The surface covered by this minibinder was largely helical, with hydrophobic side chains set among charged and polar ones and a stretch of N-terminal loop alongside. It belonged to a putative pterin-4-alpha-carbinolamine dehydratase from Betaproteobacteria.

Target sequence: MSKPNTLAQDFDFAKVLPEWRVNLDTQELERVFVFKDFKRAFEFMTLCADFAEQLDHHPDWSNAWNKVSVRLSTHSMKALTELDITMACTMDQFALKVSA

Starting binder, 92 residues: SEEEAEEAAEKLMKALIAIFKRVMPRIIKRLKEKEEEEEDEKKKKKYRRLRKKLKAILKKFAEQAEEGGGKMSEAEYWASVSEVVDAFIESQ

A model of the two together, with the target as the first chain:
């Protein structure tokens, strides 16, 4: 299996992940998800956890009531990679499904 | 330059596809297990339909990785990802 690829510094995150903030100092993607209530936030986290296990790529995150604060990075590469993009995009879709 | 941007986008697309090619077989297996356990014929049909969709997407992803194969558009990729995510949710 090939190693994940470090994303170029000029990669257009805004086009692919418009809801995420890119922190180049820490090499992290950041987003806070806000749900209707705690139950929806927990359902979101449960879906994300199951997918993260399959991807073998896990978020650094916290939950406070209806909010889930997420940071994604590829620590072994000390950089952002396609694993972070995949996880972020998938989390966006889980959030939409939970809120539907 | 536009050429450099296009090459970077294509390389990223292939990397993203490779990730889903790794994950999708596990989802397909779980949907098969759900189909076999399910007694409701409507739900069994749903799981079977989702598995067929994922197998078709996996074939398209495999074809995209081959040299000389057709290039998948961003729209096709994201539509496929949406289907995979839906199937993943149903496989839980």
């Amino acid at each position: 299996m090939s190693k994940p690829n470090t994303l170029a510094q000029d990669f257009d995150f805004a086009k692919v992940l418009p809801e995420w903030r890119v922190n180049l100092d820490t090499q992290e993607l950041e987003r806070v998800f806000v749900f209707k209530d705690f139950k929806r936030a927990f359902e979101f986290m449960t879906l994300c956890a199951d997918f993260a296990e399959q991807l073998d790529h896990h978020p650094d995150w916290s939950n406070a009531w209806n909010k889930v604060s997420v940071r994604l990075s590829t620590h072994s590469m000390k950089a952002l990679t396609e694993l972070d993009i995949t996880m972020a995009c998938t989390m966006d879709q889980f959030a939409l499904k939970v809120s539907a | 330059s536009e050429e450099e941007a296009e090459e970077a986008a294509e390389k990223l697309m292939k990397a993203l596809i490779a990730i889903f090619k790794r994950v999708m077989p596990r989802i397909i297996k779980r949907l098969k297990e759900k189909e076999e356990e399910e007694e409701d014929e409507k739900k069994k049909k749903k799981y079977r339909r989702l598995r067929k969709k994922l197998k078709a997407i996996l074939k398209k992803f495999a074809e995209q990785a081959e040299e000389g194969g057709g290039k998948m558009s961003e729209a096709e990729y994201w539509a496929s990802v949406s289907e995979v995510v839906d199937a993943f949710i149903e496989s839980q």

The binder began with two helices against the target. On helix 1, its L12, L16, I19 and F20 covered target residues including F11, E82, I85 and T86. On helix 3, its W78 met the target's V16 and C89, while its V85, F88 and I89 gathered around the target's F94. Every structure and every shift in binding described here was predicted, not measured.

## Trial 1: V81L/V85L/I89V

Making V81L/V85L/I89V on helix 3 left predicted binding unchanged. Binder L85 kept valine's contacts with target Q93 and F94 and also reached F51 and T90. Binder V89 touched the same residues as isoleucine had, while position 81 lost a glancing contact with target Q93. The extra reach brought no net benefit, and the starting sequence remained the working design.

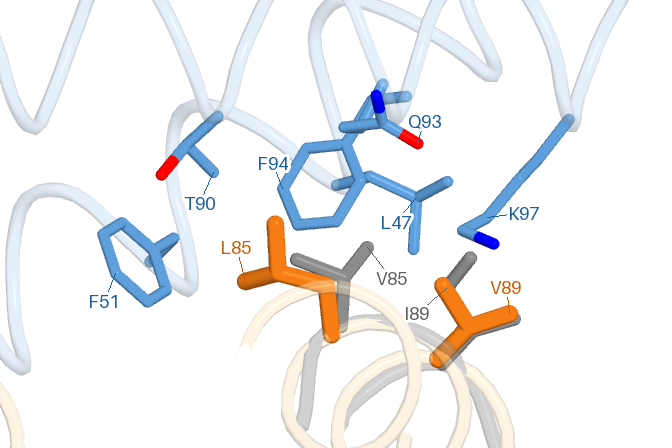
V85L and I89V beside target L47, F51, T90, Q93, F94 and K97, with old side chains gray, new ones orange and target residues blue. Here and below, any dashes link polar atoms that lie close in one sampled model; the discussion ignores those that don't recur across predictions.

## Trial 2: K14R/K21E

The helix 1 pair K14R/K21E performed about as well as the working design in silico and was not kept. Neither position held a steady contact with the target before or after, which may explain why even a charge reversal was tolerated.

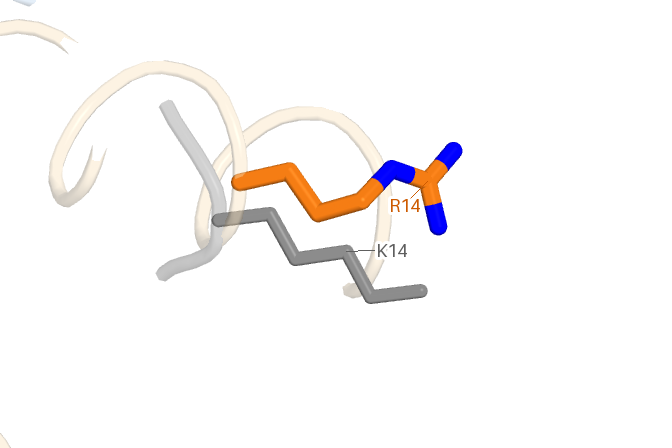
K14R, with no target residue near enough to be drawn.

## Trial 3: V23W/V85N/I89W

Predicted affinity was far lower with V23W/V85N/I89W, and the set was dropped. On helix 1, V23 had rested against target Q54; on helix 3, V85 and I89 had shared target F94. The variant could not be placed reliably, so its contacts were unknown. Crowding by the tryptophans and a polar amide beside an aromatic ring were both plausible causes.

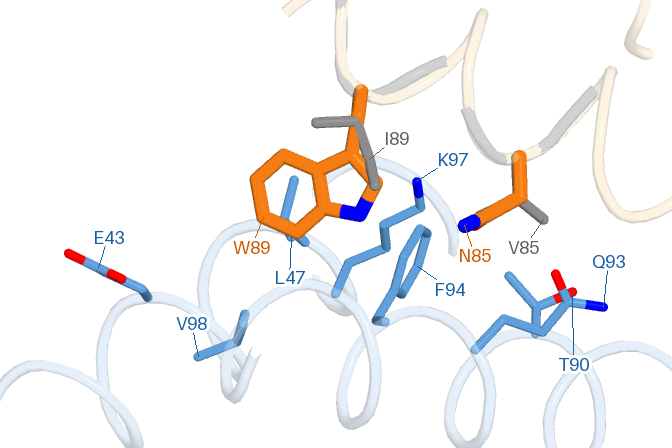
V85N and I89W laid onto the earlier design's pose, near target L47, T90, Q93, F94 and K97.

## Trial 4: R22M/V81L/S82L

R22M/V81L/S82L underperformed in silico and was discarded. On helix 1, methionine preserved arginine's contact with target M1 but not its hydrogen bond to the backbone of target L55. On helix 3, L82 settled against target Q93, while L81 found no lasting partner. The missing hydrogen bond may have outweighed the added packing, though the three changes were not separated.

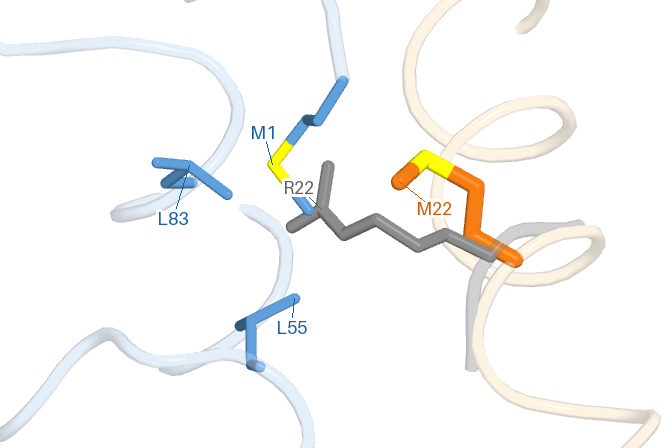
R22M with target M1, L55 and L83.

## Trial 5: E33R/Y77F/F88W

With E33R/Y77F/F88W, predicted binding improved, and the variant became the working design. On helix 3, W88 retained phenylalanine's packing against target D50, F51, Q54 and F94 and added a hydrogen bond to D50, something an indole NH can offer and a phenyl ring cannot. Binder R30 also gained a salt bridge to that aspartate. Binder positions 33 and 77 had no stable target contacts in either version, but the gain could be assigned only to the whole set.

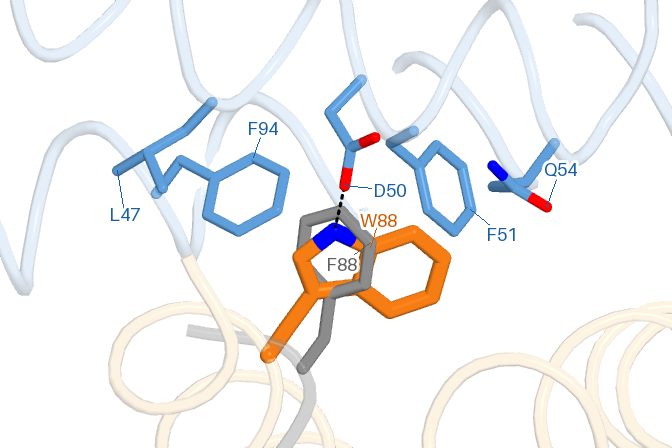
F88W among target L47, D50, F51, Q54 and F94.

## Trial 6: A15N

The single change A15N on helix 1 reduced predicted binding, so alanine stayed. Both side chains lay against target E82, and the contacts did not explain the loss. One possibility was that asparagine, which favors helices much less than alanine does, fitted this turn poorly.

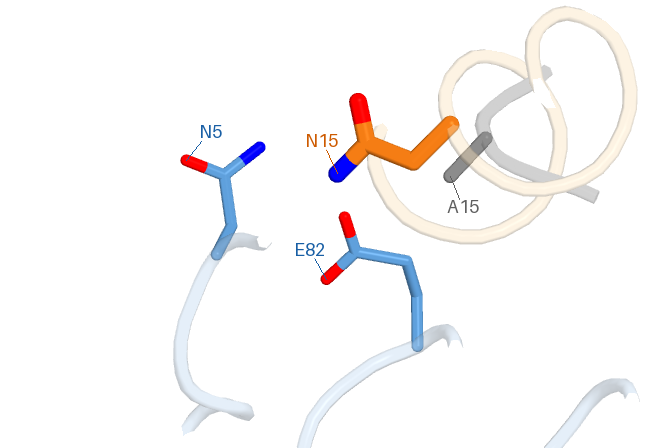
A15N near target N5 and E82.

## Trial 7: E74K/D86L

E74K/D86L, on helix 3, lowered predicted affinity sharply and was rejected. Binder E74 had only grazed target K15, whereas binder D86 had formed a salt bridge with target K97. No dependable bound arrangement emerged for the variant. Removing two acids near target lysines, and making one of them positive, probably spoiled the charge match.

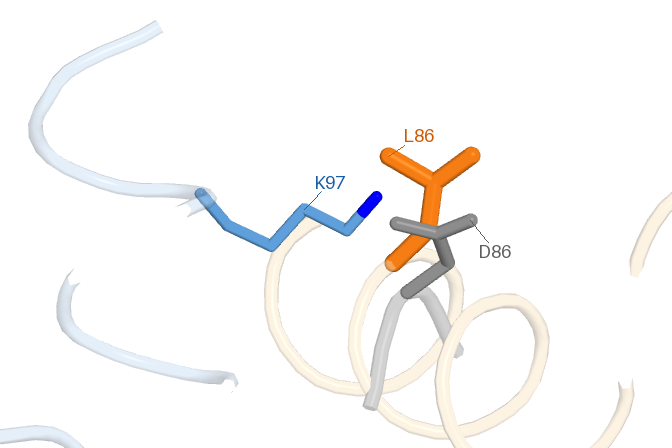
D86L and target K97.

## Trial 8: L12N

L12N, on helix 1, outperformed the working design in silico by a wide margin and replaced it. Leucine had touched target F11 and V16; asparagine touched only V16, and the binder shifted on the target.

In the new arrangement, binder K11 formed a salt bridge with target D10, binder A15 moved from target E82 to F11, and binder L16 left target I85 and T86 for V16. The benefit seemed to come from this reseating of the helix, since the asparagine itself gained no partner.

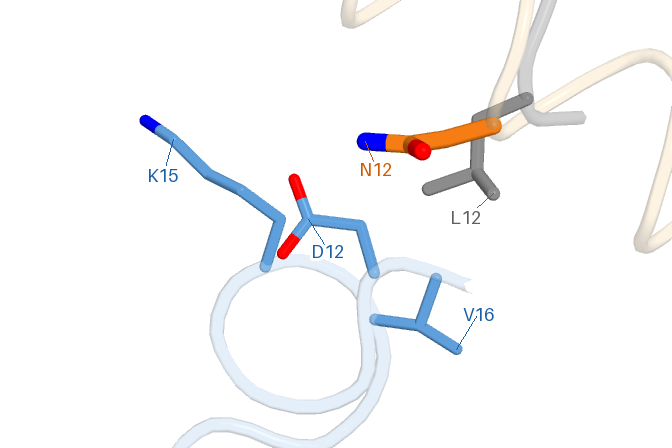
L12N near target D12, K15 and V16, with the old binder laid onto the new pose.

## Trial 9: V81Y/D86N

Predicted binding held level after V81Y/D86N on helix 3, and neither change was kept. Like valine, binder Y81 lay against target C89 and T90, but it traded contact with Q93 for hydrogen bonds to T90 and the backbone of T86. Binder N86 replaced the salt bridge to target K97 with a hydrogen bond. Contacts lost elsewhere, including that of binder W78 with target Q93, may have offset any gain.

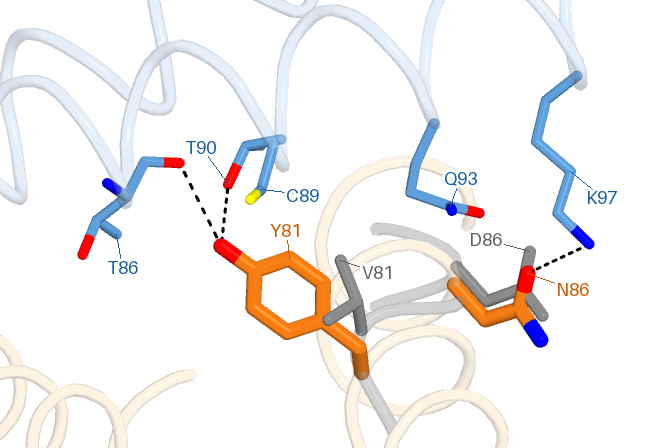
V81Y and D86N with target T86, C89, T90, Q93 and K97.

## Trial 10: V23T/P25N

Predicted affinity was higher with V23T/P25N, and both helix 1 changes entered the working design. Threonine is about the size of valine but carries a hydroxyl. It stayed against target E82 and T86, gave up L83 and made a hydrogen bond to T86. Meanwhile, binder N12 moved from target V16 to F11 and D12, bonding to the latter's backbone.

Binder position 25 had no steady partner either way, but removing a proline may have relaxed the helix. Either change, or both, could have been responsible.

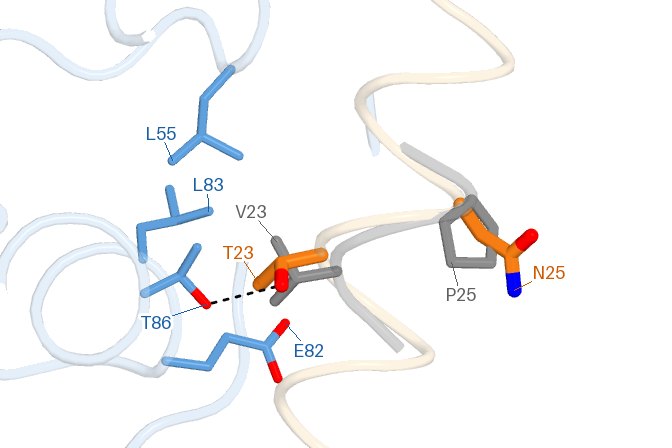
V23T and P25N with target L55, E82, L83 and T86.

## Trial 11: T23E

Changing the new threonine again, with T23E, reduced predicted binding. Glutamate still touched target T86 but lost the hydrogen bond and brought a negative charge close to target E82. Repulsion and the missing bond were likely reasons, and the binder kept T23.

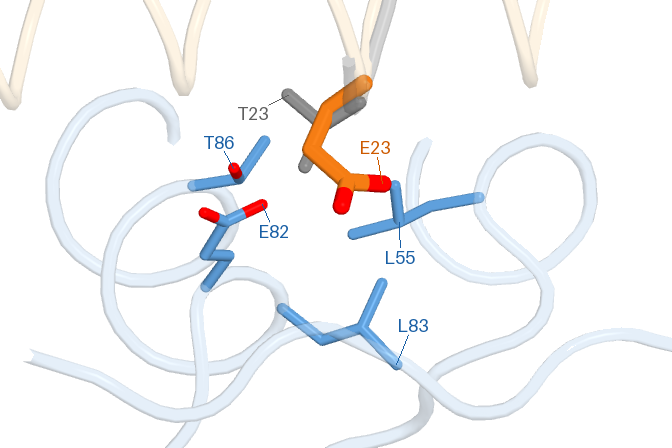
T23E beside target L55, E82, L83 and T86.

## Trial 12: D86N

On its own, D86N left predicted affinity essentially the same. The salt bridge from helix 3 to target K97 again became a hydrogen bond, suggesting that a neutral polar partner served this lysine about as well as an acid. The working design retained aspartate.

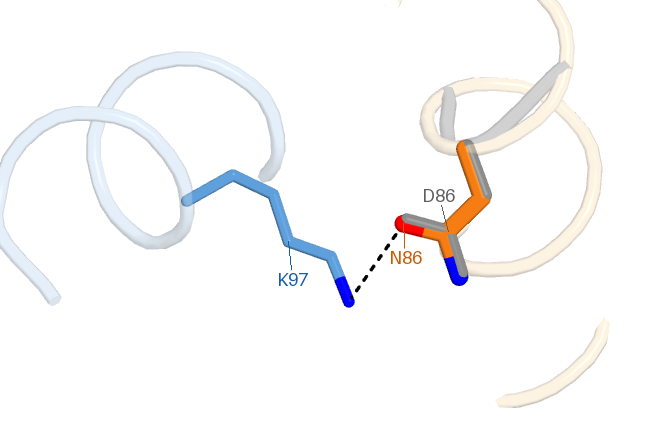
D86N next to target K97.

## Trial 13: I19M/V85W

The I19M/V85W variant underperformed in silico and was set aside. On helix 1, methionine kept isoleucine's contacts with target E82 and I85 but lost F11. On helix 3, tryptophan gained target C89 and a hydrogen bond to T90 while losing K97. Binder N12 also came away from target F11 and D12, so a loosened hold on that loop may have cost more than the larger ring supplied.

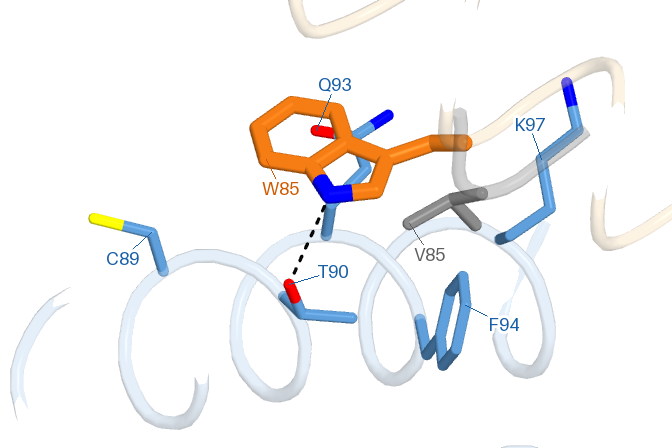
V85W among target C89, T90, Q93, F94 and K97.

## Trial 14: E2S

E2S made no appreciable difference to predicted binding and was not carried forward. At the very start of helix 1, neither glutamate nor serine engaged the target consistently, so there was probably little to gain or lose.

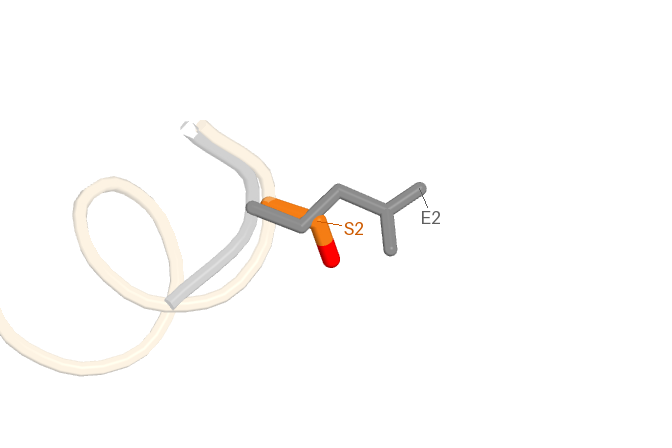
E2S, with no target residue within drawing distance.

## Trial 15: N12H/A15T/L31Y

Predicted affinity fell with N12H/A15T/L31Y, all on helix 1, and the working design stood. Histidine spread across target F11, D12, K15 and V16 but lacked asparagine's hydrogen bond to the D12 backbone. Binder T15 and Y31 kept their predecessors' partners, target F11 and Q54 respectively, while binder I19 lost touch with F11. Together, the bulkier side chains may have disturbed how the helix sat.

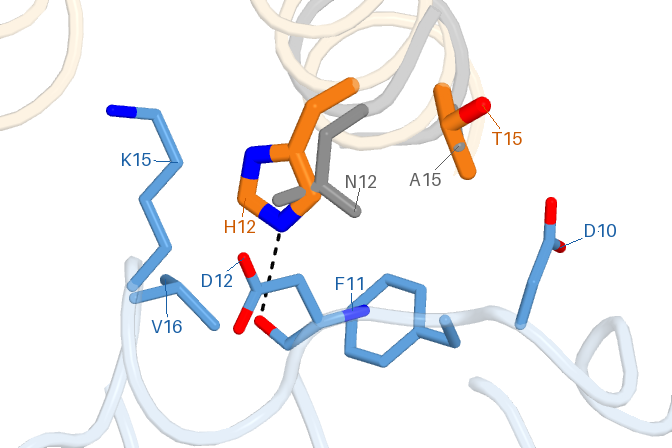
N12H and A15T near target D10, F11, D12, K15 and V16.

## Trial 16: K11R

The conservative change K11R on helix 1 left predicted binding unchanged. Arginine formed a salt bridge with target D10 just as lysine had, suggesting that either positive side chain would do. Lysine stayed.

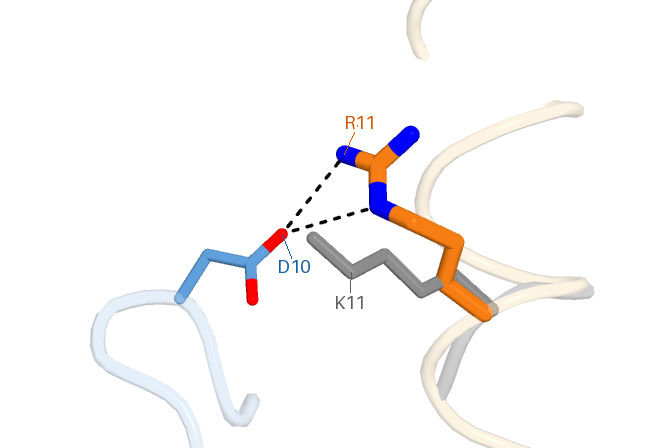
K11R and target D10.

## Trial 17: V85Q

V85Q on helix 3 gave lower predicted affinity and was not adopted. Glutamine maintained valine's contacts with target T90, Q93, F94 and K97 and even added a hydrogen bond to T90. However, binder N12 lost its packing against target F11 and D12, and binder W78 lost target Q93. Fitting a longer, polar side chain beside target F94 may have cost more than the bond returned.

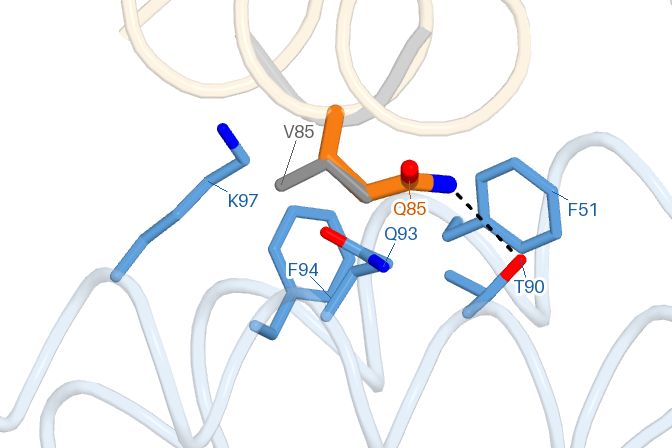
V85Q with target F51, T90, Q93, F94 and K97.

## Trial 18: V85A/W88F

V85A/W88F, on helix 3, roughly matched the working design in silico and did not replace it. Alanine kept target F94 and K97 but no longer reached T90 or Q93. Phenylalanine covered the same residues as tryptophan without the hydrogen bond to target D50, and binder M24 gained contact with target F51. That bond therefore looked dispensable in this setting, a reason for caution about crediting it with the gain in trial 5.

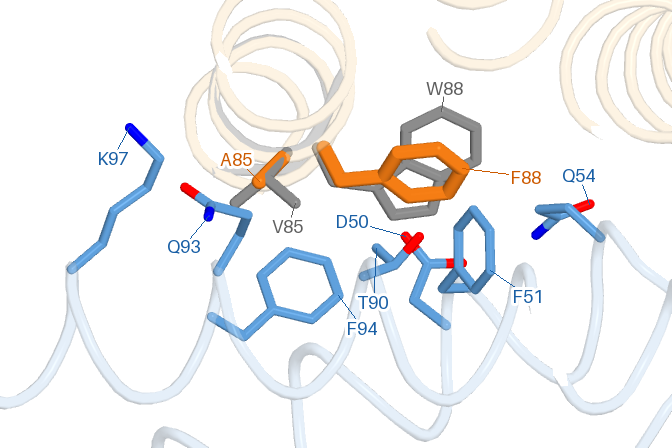
W88F and V85A with target D50, F51, Q54, T90, Q93, F94 and K97.

## What this target wanted from a binder

The best design overall was the one from trial 10, carrying L12N/V23T/P25N/E33R/Y77F/F88W. Its predicted affinity was far higher than that of the starting binder, and its interface was modelled with confidence.

Final sequence: SEEEAEEAAEKNMKALIAIFKRTMNRIIKRLKRKEEEEEDEKKKKKYRRLRKKLKAILKKFAEQAEEGGGKMSEAEFWASVSEVVDAWIESQ

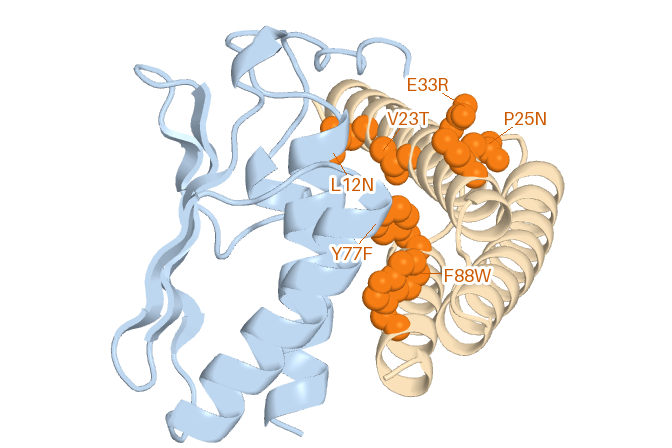
The whole final complex, with the target pale blue, the binder pale orange and side chains that differ from the start as orange spheres.

Along helix 1, the predictions favored hydrophobic packing flanked by well-placed polar groups. Binder A15, L16 and I19 gathered around target F11, with lysine or arginine at binder position 11 facing target D10. Asparagine at binder position 12 gave the only improvement traced to a single change. Binder position 23 appeared to suit a small, uncharged residue, with threonine bonding to target T86, and the favored helix had no proline at 25. Binder R22, R30 and K34 met the target's acidic E82, E53 and D56.

Along helix 3, W78, V81, V85, W88 and I89 carried the packing. The predictions favored a small or medium nonpolar side chain at binder position 85, either tryptophan or phenylalanine at 88 against target F51 and F94, and aspartate or asparagine at binder position 86 for target K97.

The binder substitutions most clearly disfavored on their own were asparagine at 15, glutamate at 23 and glutamine at 85. Combinations placing tryptophan at 23, 85 or 89 also reduced predicted binding, as did E74K/D86L. Extra contacts alone were a poor guide: the predictions tended to favor compact, chemically matched side chains that let both helices stay seated together.